The target is ribosomal protein L21 from Raphidophyceae, a group of algae, and the sequence used here may be just one domain of it. Its binding site is a surface of strands and loops that mixes aromatic, aliphatic and basic side chains. The binder is a 125-residue nanobody, numbered sequentially along its chain. All structures and binding outcomes here come from computation, not from lab measurements.

Target sequence: MDYAVIEVSGRQFWVYPKQFCYINYLPVWSGTKICLKKVLLIRKNKEIKLGFPHVLNASVQALVLYHLLDRKCIVYKMKPKKKYRRKNGHRQTLTKLRINSFKFK

Starting nanobody: QVQLVESGGGLVQAGGSLRLSCAASGRTFSDNSIGWFRQAPGKEREFVAAIILSDDIEYYADSVKGRFTISRDNAKNTVYLQMNSLKPEDTAVYYCAARVKPYPSRGRLVDTIYWGQGTQVTVSS

In silico complex, binder last:
């Protein structure tokens, strides 16, 4: 099974070919193809390559679908009873991608 | 709000080169993605190239890859499109566009795109 770990804005995401992936907001245009070159680890054809920090000549091809809000995060505290619902719905902006293929040499 | 002003369009022979400019104002340059789209007569507007200003990430439509180069000058808040090896098929009105981070309103994302007025590029055979 092929997979890769990519880095976007300092965070890592586990991705699979021909599957959807949600990443932190990236200011890319919906409907365009992008090439994510910050690949920390890639497995293709039963061969694993680890980057130092990025795998050379490796990239993940993706189609940008759209941007969306993540689910609300409600902080639940097990401590003193008064306040375990402090946050108003804070939602992160995400970018949905369709992962097409991996490339490396 | 973002205001975009394109320049550099014109008439050029096939195989020639042009450089388009898009001057952006009203926001810091680092918060946006700036790109180019084009529209030929009777066709839908299509993506050409874009740059993500915070990361210097560039990407291109397949039809222009290797011939067009997008770049920026942060000091002038300007994005450039260098168009080389022009073909008659590249004839179109070229629009600069800026994408700002979508914001939530009433539970939905509001996705705002600012467009320039366009500049004509004509490639004669």
């Amino acid at each position: 099974m092929d997979y890769a770990v990519i880095e976007v804005s300092g965070r890592q995401f586990w991705v699979y070919p021909k599957q959807f992936c949600y990443i932190n907001y990236l200011p890319v245009w919906s409907g365009t193809k992008i090439c994510l070159k910050k690949v920390l680890l890639i497995r293709k054809n039963k061969e694993i390559k680890l980057g130092f920090p990025h795998v050379l000549n490796a990239s993940v091809q993706a189609l940008v679908l759209y941007h969306l809000l993540d689910r609300k995060c409600i902080v639940y505290k097990m401590k003193p009873k008064k306040k375990y619902r402090r946050k108003n719905g804070h939602r992160q902006t995400l970018t949905k991608l369709r992962i097409n293929s991996f490339k490396f040499k | 709000q973002v205001q975009l002003v394109e320049s550099g369009g014109g008439l050029v022979q096939a195989g020639g080169s042009l450089r388009l400019s898009c001057a952006a104002s009203g926001r810091t340059f680092s918060d946006n993605s700036i790109g180019w789209f084009r529209q030929a007569p009777g066709k839908e507007r299509e993506f050409v190239a874009a740059i993500i200003l915070s990361d210097d990430i560039e990407y291109y439509a397949d039809s222009v890859k290797g011939r067009f180069t997008i770049s920026r000058d942060n000091a002038k808040n300007t994005v450039y499109l260098q168009m080389n090896s022009l073909k008659p098929e590249d004839t179109a009105v070229y629009y600069c566009a800026a994408r700002v981070k979508p914001y939530p309103s009433r539970g939905r994302l509001v996705d705002t795109i600012y467009w320039g007025q366009g500049t004509q590029v004509t490639v004669s055979s």

In the starting model, the nanobody's CDR loops and part of its framework gather around the target loop running from Tyr25 to Trp29. CDR2 also reaches target Thr32 and Ile34, while CDR3 lies along target His67, Leu68 and Leu69. Every edit is made in the nanobody, and each mutant is compared with the parent sequence, meaning the best design so far.

The K101R/P104I mutant is built from the starting sequence and is predicted to be the weaker binder. In the parent's CDR3, Lys101 packs against target Tyr25 and Pro104 against target Leu69. The mutant has no reliable bound pose, so its new contacts cannot be read and neither edit can be singled out.

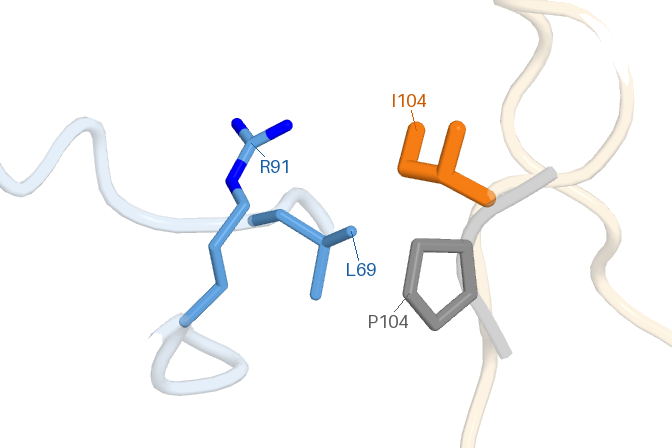
P104I near target Leu69 and Arg91, with the old side chain in gray, the new one in orange and target residues in blue. In every panel, a dashed line is a polar contact in that particular model; the discussion ignores those that don't recur across predictions.

The K101P/P104I mutant is classed as lowering predicted affinity. It removes the charge beside target Tyr25 and moves a proline from one CDR3 position to another. Proline restricts the backbone, so this could reshape the loop, but the model is too uncertain to show it.

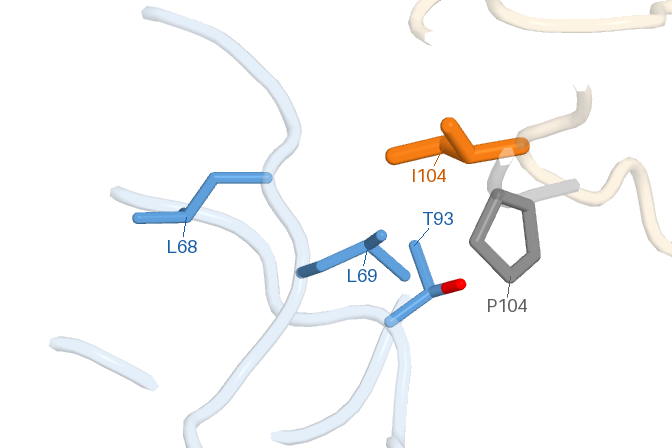
P104I with target Leu68, Leu69 and Thr93.

In this nanobody, A98D with P104T reduces predicted binding. Ala98 in CDR3 only grazes target Trp29, and aspartate puts a charge there, while threonine makes the contact point for target Leu69 more polar. No convincing complex emerges to say which matters.

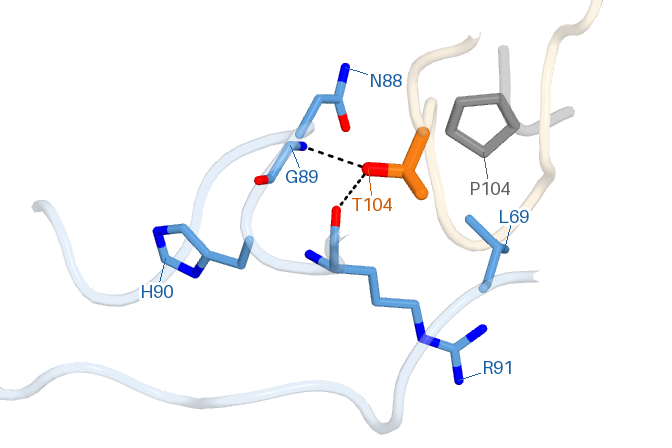
P104T with target Leu69, Asn88, Gly89, His90 and Arg91.

The Y59D mutant is expected to bind more weakly than its parent. Tyr59 in CDR2 lies against target Val28, Trp29, Thr32 and Ile34 and hydrogen bonds to the Trp29 backbone. The mutant's pose is uncertain, but a short, charged side chain seems a poor cover for this largely nonpolar patch.

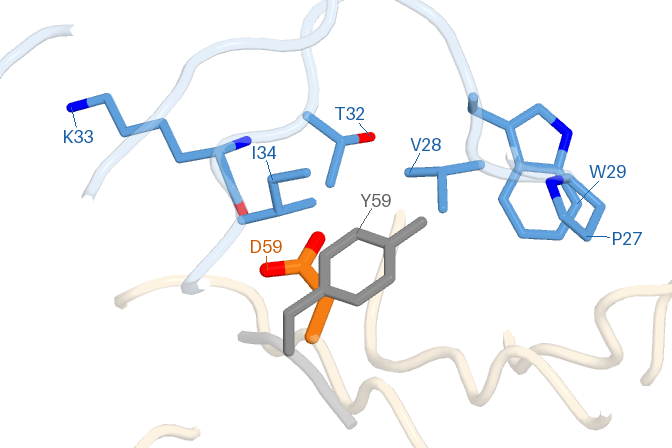
Y59D with target Pro27, Val28, Trp29, Thr32, Lys33 and Ile34.

Y59L comes out as an affinity-lowering edit in the prediction. Leucine is hydrophobic, yet it too leaves the binding mode unresolved. Greasiness alone is apparently not enough, and the position may need tyrosine's broad ring, its hydrogen bond or both.

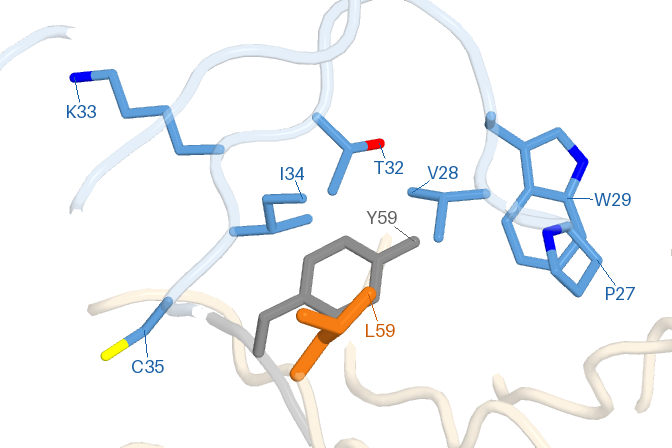
Y59L with target Pro27, Val28, Trp29, Thr32, Lys33, Ile34 and Cys35.

D111E does not appreciably alter predicted binding. Asp111 in CDR3 has no lasting contact with the target, and the longer glutamate just brushes target His67. Nanobody Leu109 picks up a contact with target Thr93. Keeping the charge at the edge of the interface seems to change little, and the edit is not carried forward.

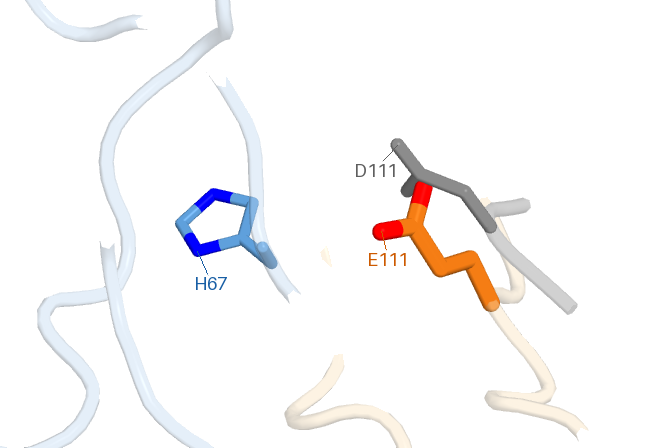
D111E beside target His67.

Against the same parent, P104R/I113M is the weaker binder in the model. Arginine replaces the proline on target Leu69, and flexible methionine replaces the CDR3 isoleucine that packs against target Trp29. Without a trustworthy pose, the loss cannot be assigned to either.

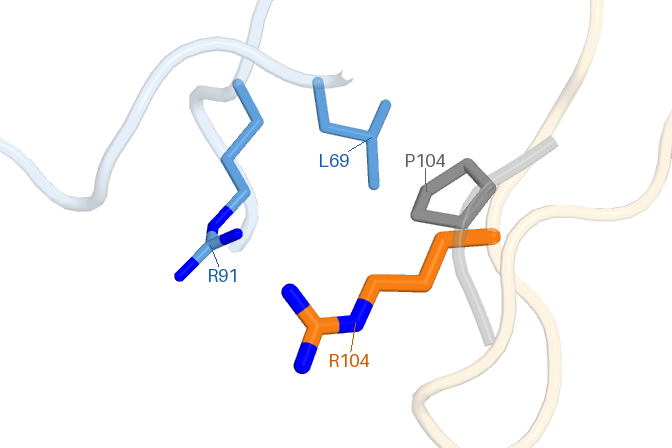
P104R with target Leu69 and Arg91.

K101R on its own registers as lowering computed affinity. The positive charge survives, but a bulky, flat guanidinium group replaces lysine's small amino tip. Side-chain shape may therefore matter beside target Tyr25, though the mutant's placement is too doubtful to confirm this.

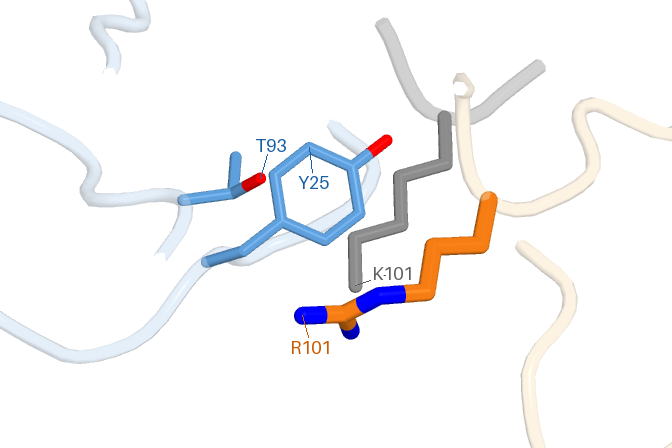
K101R with target Tyr25 and Thr93.

The single edit P104Y reduces modelled binding. Tyrosine could in principle pack against target Leu69, but no dependable pose is found. Proline's compactness, or its hold on the CDR3 backbone, may be worth more than extra surface.

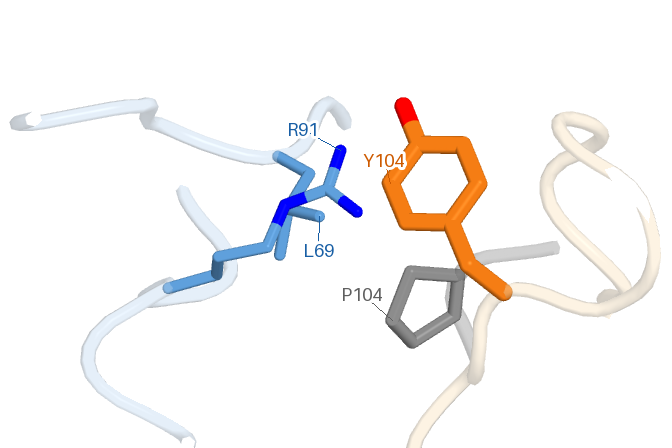
P104Y with target Leu69 and Arg91.

Set beside its parent, K101Y is predicted to be the weaker binder. An aromatic ring might look like a natural partner for target Tyr25, but the model does not settle on a complex. Together with arginine, this suggests a preference for lysine's slender, charged side chain.

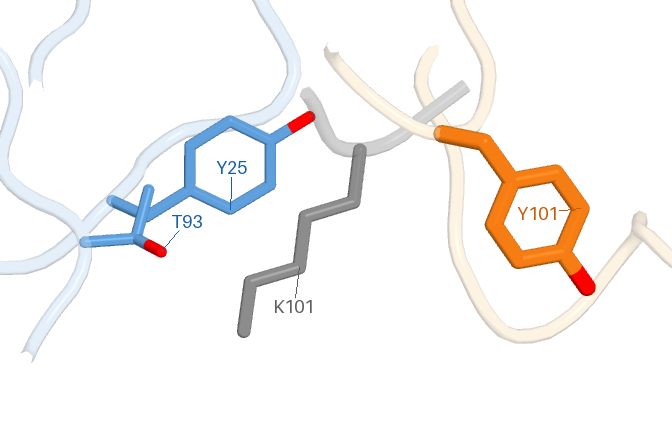
K101Y with target Tyr25 and Thr93.

I113D is predicted to be strongly affinity-enhancing. Isoleucine packed against target Trp29, whereas aspartate hydrogen bonds to it. A tryptophan's ring NH is a good donor for a carboxylate, and such a directional bond may help fix the nanobody in place.

The rest of the interface adjusts too. Nanobody Ala50 now packs against target Trp29 and Arg99 against target Pro27, while Asp55 forms a salt bridge with target Lys38. Nanobody Ser33 gives up its packing with Pro27 and its hydrogen bond to Trp29, and Tyr59 loses its bond to the Trp29 backbone. The I113D mutant becomes the parent sequence.

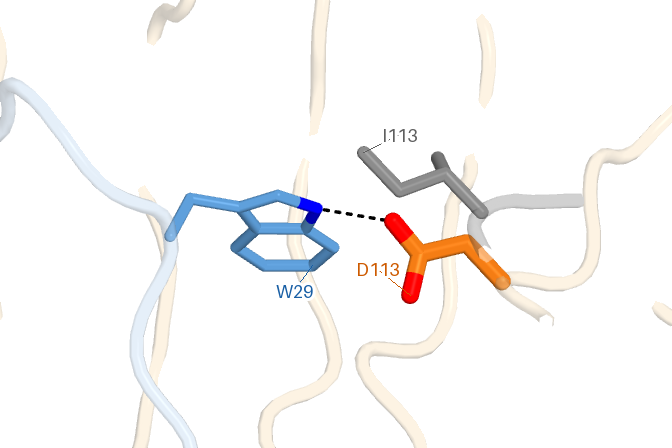
I113D beside target Trp29.

In the new parent, G35R with Y59W sharply reduces predicted binding. Gly35 in CDR1 lies at the fringe of target Trp29, and the much larger arginine only skims Pro27 and Trp29. Trp59 keeps tyrosine's contacts with target Val28, Thr32 and Ile34, but the pose shifts. Nanobody Asp55 gains contacts with target Val8 and Ser9, while Ser33 and Ala50 come off Trp29 and framework Phe47 comes off Thr32. Crowding around Trp29 is a plausible cause, although the two edits are not separated.

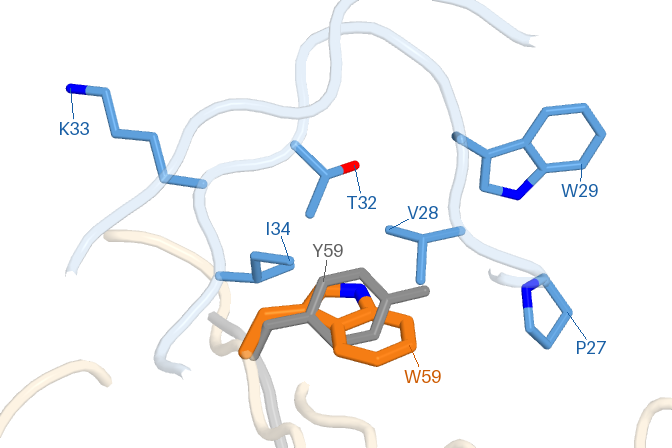
Y59W with target Pro27, Val28, Trp29, Thr32, Lys33 and Ile34.

The Y59R mutant is expected to be a far weaker binder than the parent. It trades the ring lying on target Val28, Thr32 and Ile34 for a flexible, charged chain, and no credible pose remains. With the aspartate result, this suggests that the patch dislikes a charge of either sign.

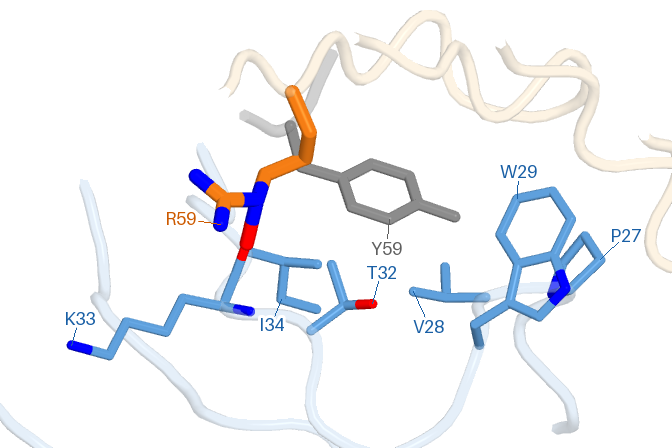
Y59R with target Pro27, Val28, Trp29, Thr32, Lys33 and Ile34.

A98H/D113Y is rated as greatly lowering predicted affinity. Both edits put rings near target Trp29, and one removes the carboxylate that hydrogen bonds to it. Either added bulk or the missing bond could be responsible, since the complex is too poorly defined to tell.

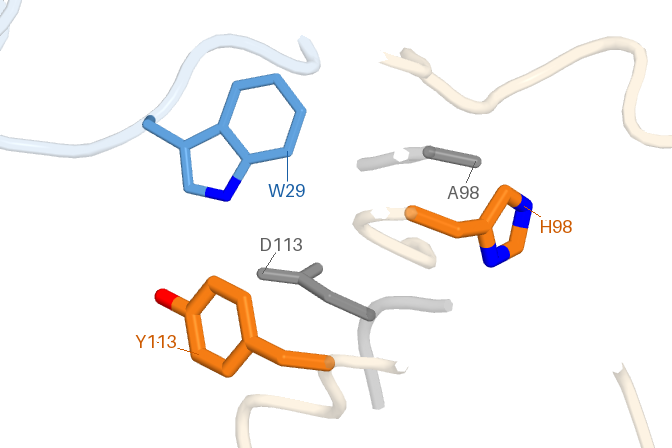
D113Y and A98H with target Trp29.

Together, D31W and K101I cut modelled binding steeply. Asp31 in CDR1 was just within reach of target Pro27, and Lys101 packed against target Tyr25 and Thr93. Neither replacement keeps a steady contact. Nanobody Ser33 regains its packing with Pro27, but the Asp55 salt bridge disappears, as do Arg99's hydrogen bonds to target His67 and the Val28 backbone. The disturbance thus extends beyond the edited positions.

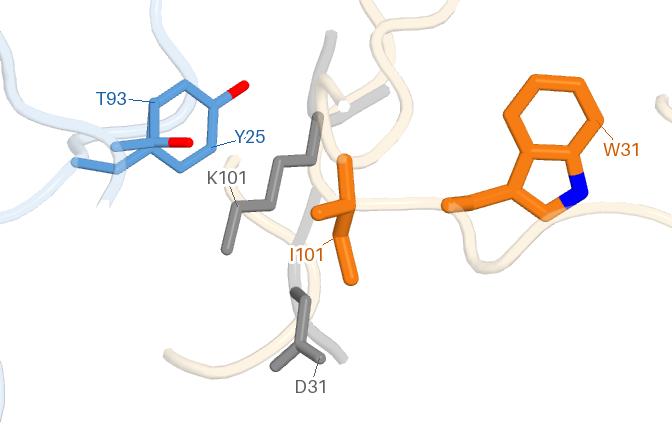
K101I and D31W, shown with target Tyr25 and Thr93.

Built this time on the I113D parent, Y59L is predicted to be much the weaker binder. Leucine still reaches target Val28 and Ile34 but misses Thr32. Nanobody Ser33 moves from target Trp29 to Pro27, Ala50 loses Trp29, and Arg99 loses its bond to the Val28 backbone. A large ring at position 59 may help seat its neighbors as well as making contacts of its own.

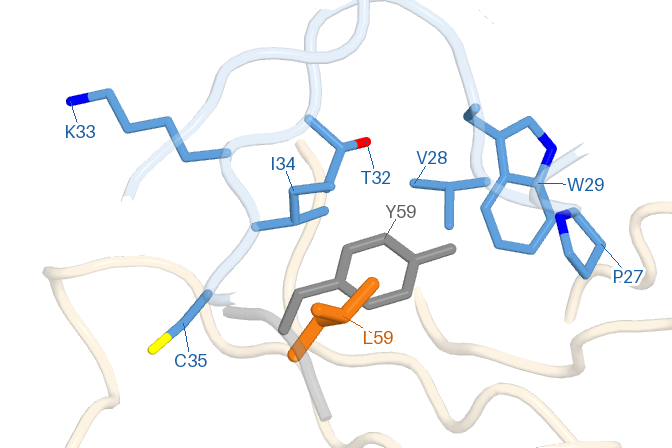
Y59L with target Pro27, Val28, Trp29, Thr32, Lys33, Ile34 and Cys35.

P104D/L109T counts as strongly affinity-lowering in the model. Leu109 in CDR3 spanned target His67, Leu68, Leu69 and Thr93, while threonine makes only glancing contact with His67 and Leu68. Asp104 hardly reaches Leu69. Nanobody Ser33 and Asp113 gain packing with target Pro27 and Trp29 respectively, but the Asp55 salt bridge and Lys101's contact with Thr93 are lost. Small polar residues appear ill suited to this leucine-rich strand.

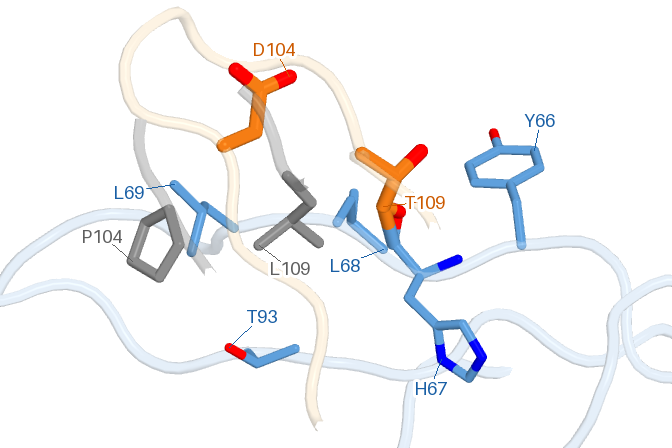
L109T and P104D with target Tyr66, His67, Leu68, Leu69 and Thr93.

R99F with P104Y greatly reduces expected binding. Arg99 in CDR3 packs along target Pro27, Val28 and Trp29 and hydrogen bonds to His67 and the Val28 backbone. Phenylalanine's side chain cannot make those bonds, and the mutant yields no clear pose. However, P104Y already lowered predicted binding alone in the starting sequence, so R99F cannot take all the blame.

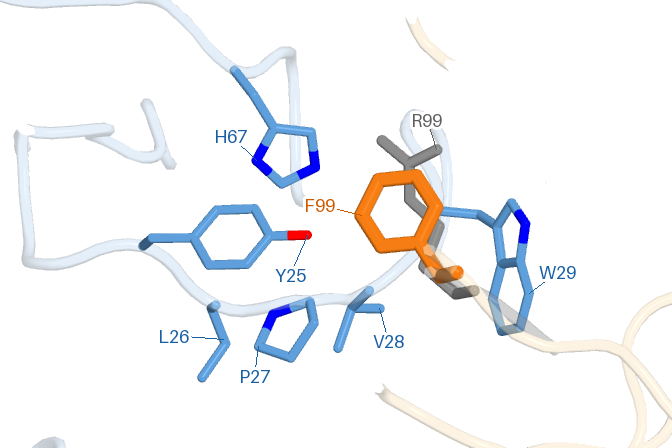
R99F with target Tyr25, Leu26, Pro27, Val28, Trp29 and His67.

The S33G/Y59W mutant is predicted to be a stronger binder than its parent. Ser33 in CDR1 hydrogen bonded to the backbone of target Pro27 and packed against Trp29, while glycine touches both only lightly. Trp59 covers target Val28 and Ile34 and adds a hydrogen bond to Thr32. Nanobody Ile52 loses target Leu26 and Val28, but Asp55 packs against target Val8 and hydrogen bonds to the side chain and backbone of Ser9.

Those Asp55 contacts also appeared with G35R/Y59W, so they may follow from the tryptophan. Perhaps glycine leaves room for an adjustment that Arg35 obstructed, but neither S33G nor Y59W was tried alone. Both edits are kept.

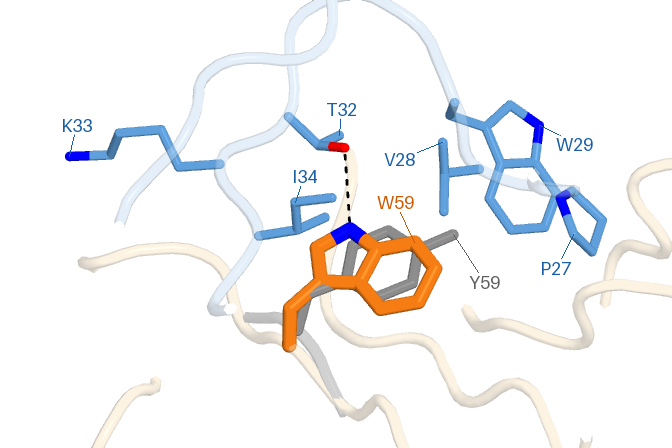
Y59W with target Pro27, Val28, Trp29, Thr32, Lys33 and Ile34.

The best design overall carries S33G, Y59W and I113D. It is predicted to bind far better than the starting nanobody, with moderate confidence in the modelled interface.

Final nanobody: QVQLVESGGGLVQAGGSLRLSCAASGRTFSDNGIGWFRQAPGKEREFVAAIILSDDIEWYADSVKGRFTISRDNAKNTVYLQMNSLKPEDTAVYYCAARVKPYPSRGRLVDTDYWGQGTQVTVSS

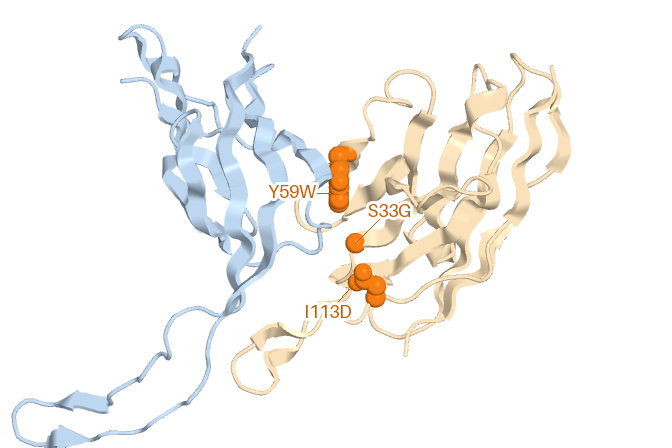
The whole final complex, with the target in pale blue, the nanobody in pale orange and side chains that differ from the start as orange spheres.

The predictions favor a binder organized around target Trp29, with nanobody Phe37, Ala50, Ala97 and Arg99 packing against it and an aspartate at position 113 supplying a hydrogen bond. They also favor a large aromatic residue at position 59 that can hydrogen bond, lying over target Val28, Thr32 and Ile34. That can be tyrosine or, better, tryptophan paired with glycine at position 33. Leucine and charged residues at position 59 fare poorly.

In CDR3, the models favor keeping Lys101 against target Tyr25 and Pro104 against Leu69. They also support hydrophobic Leu109 along the His67 to Leu69 strand, and Arg99 bonding to Val28 and His67, though these two were only changed in pairs. At the edges, nanobody Asp55 meets target Ser9 and Asp62 pairs with target Lys33. Larger side chains at positions 35 and 98, close to Trp29, appeared only in double mutants with weaker predicted binding and are best approached with caution.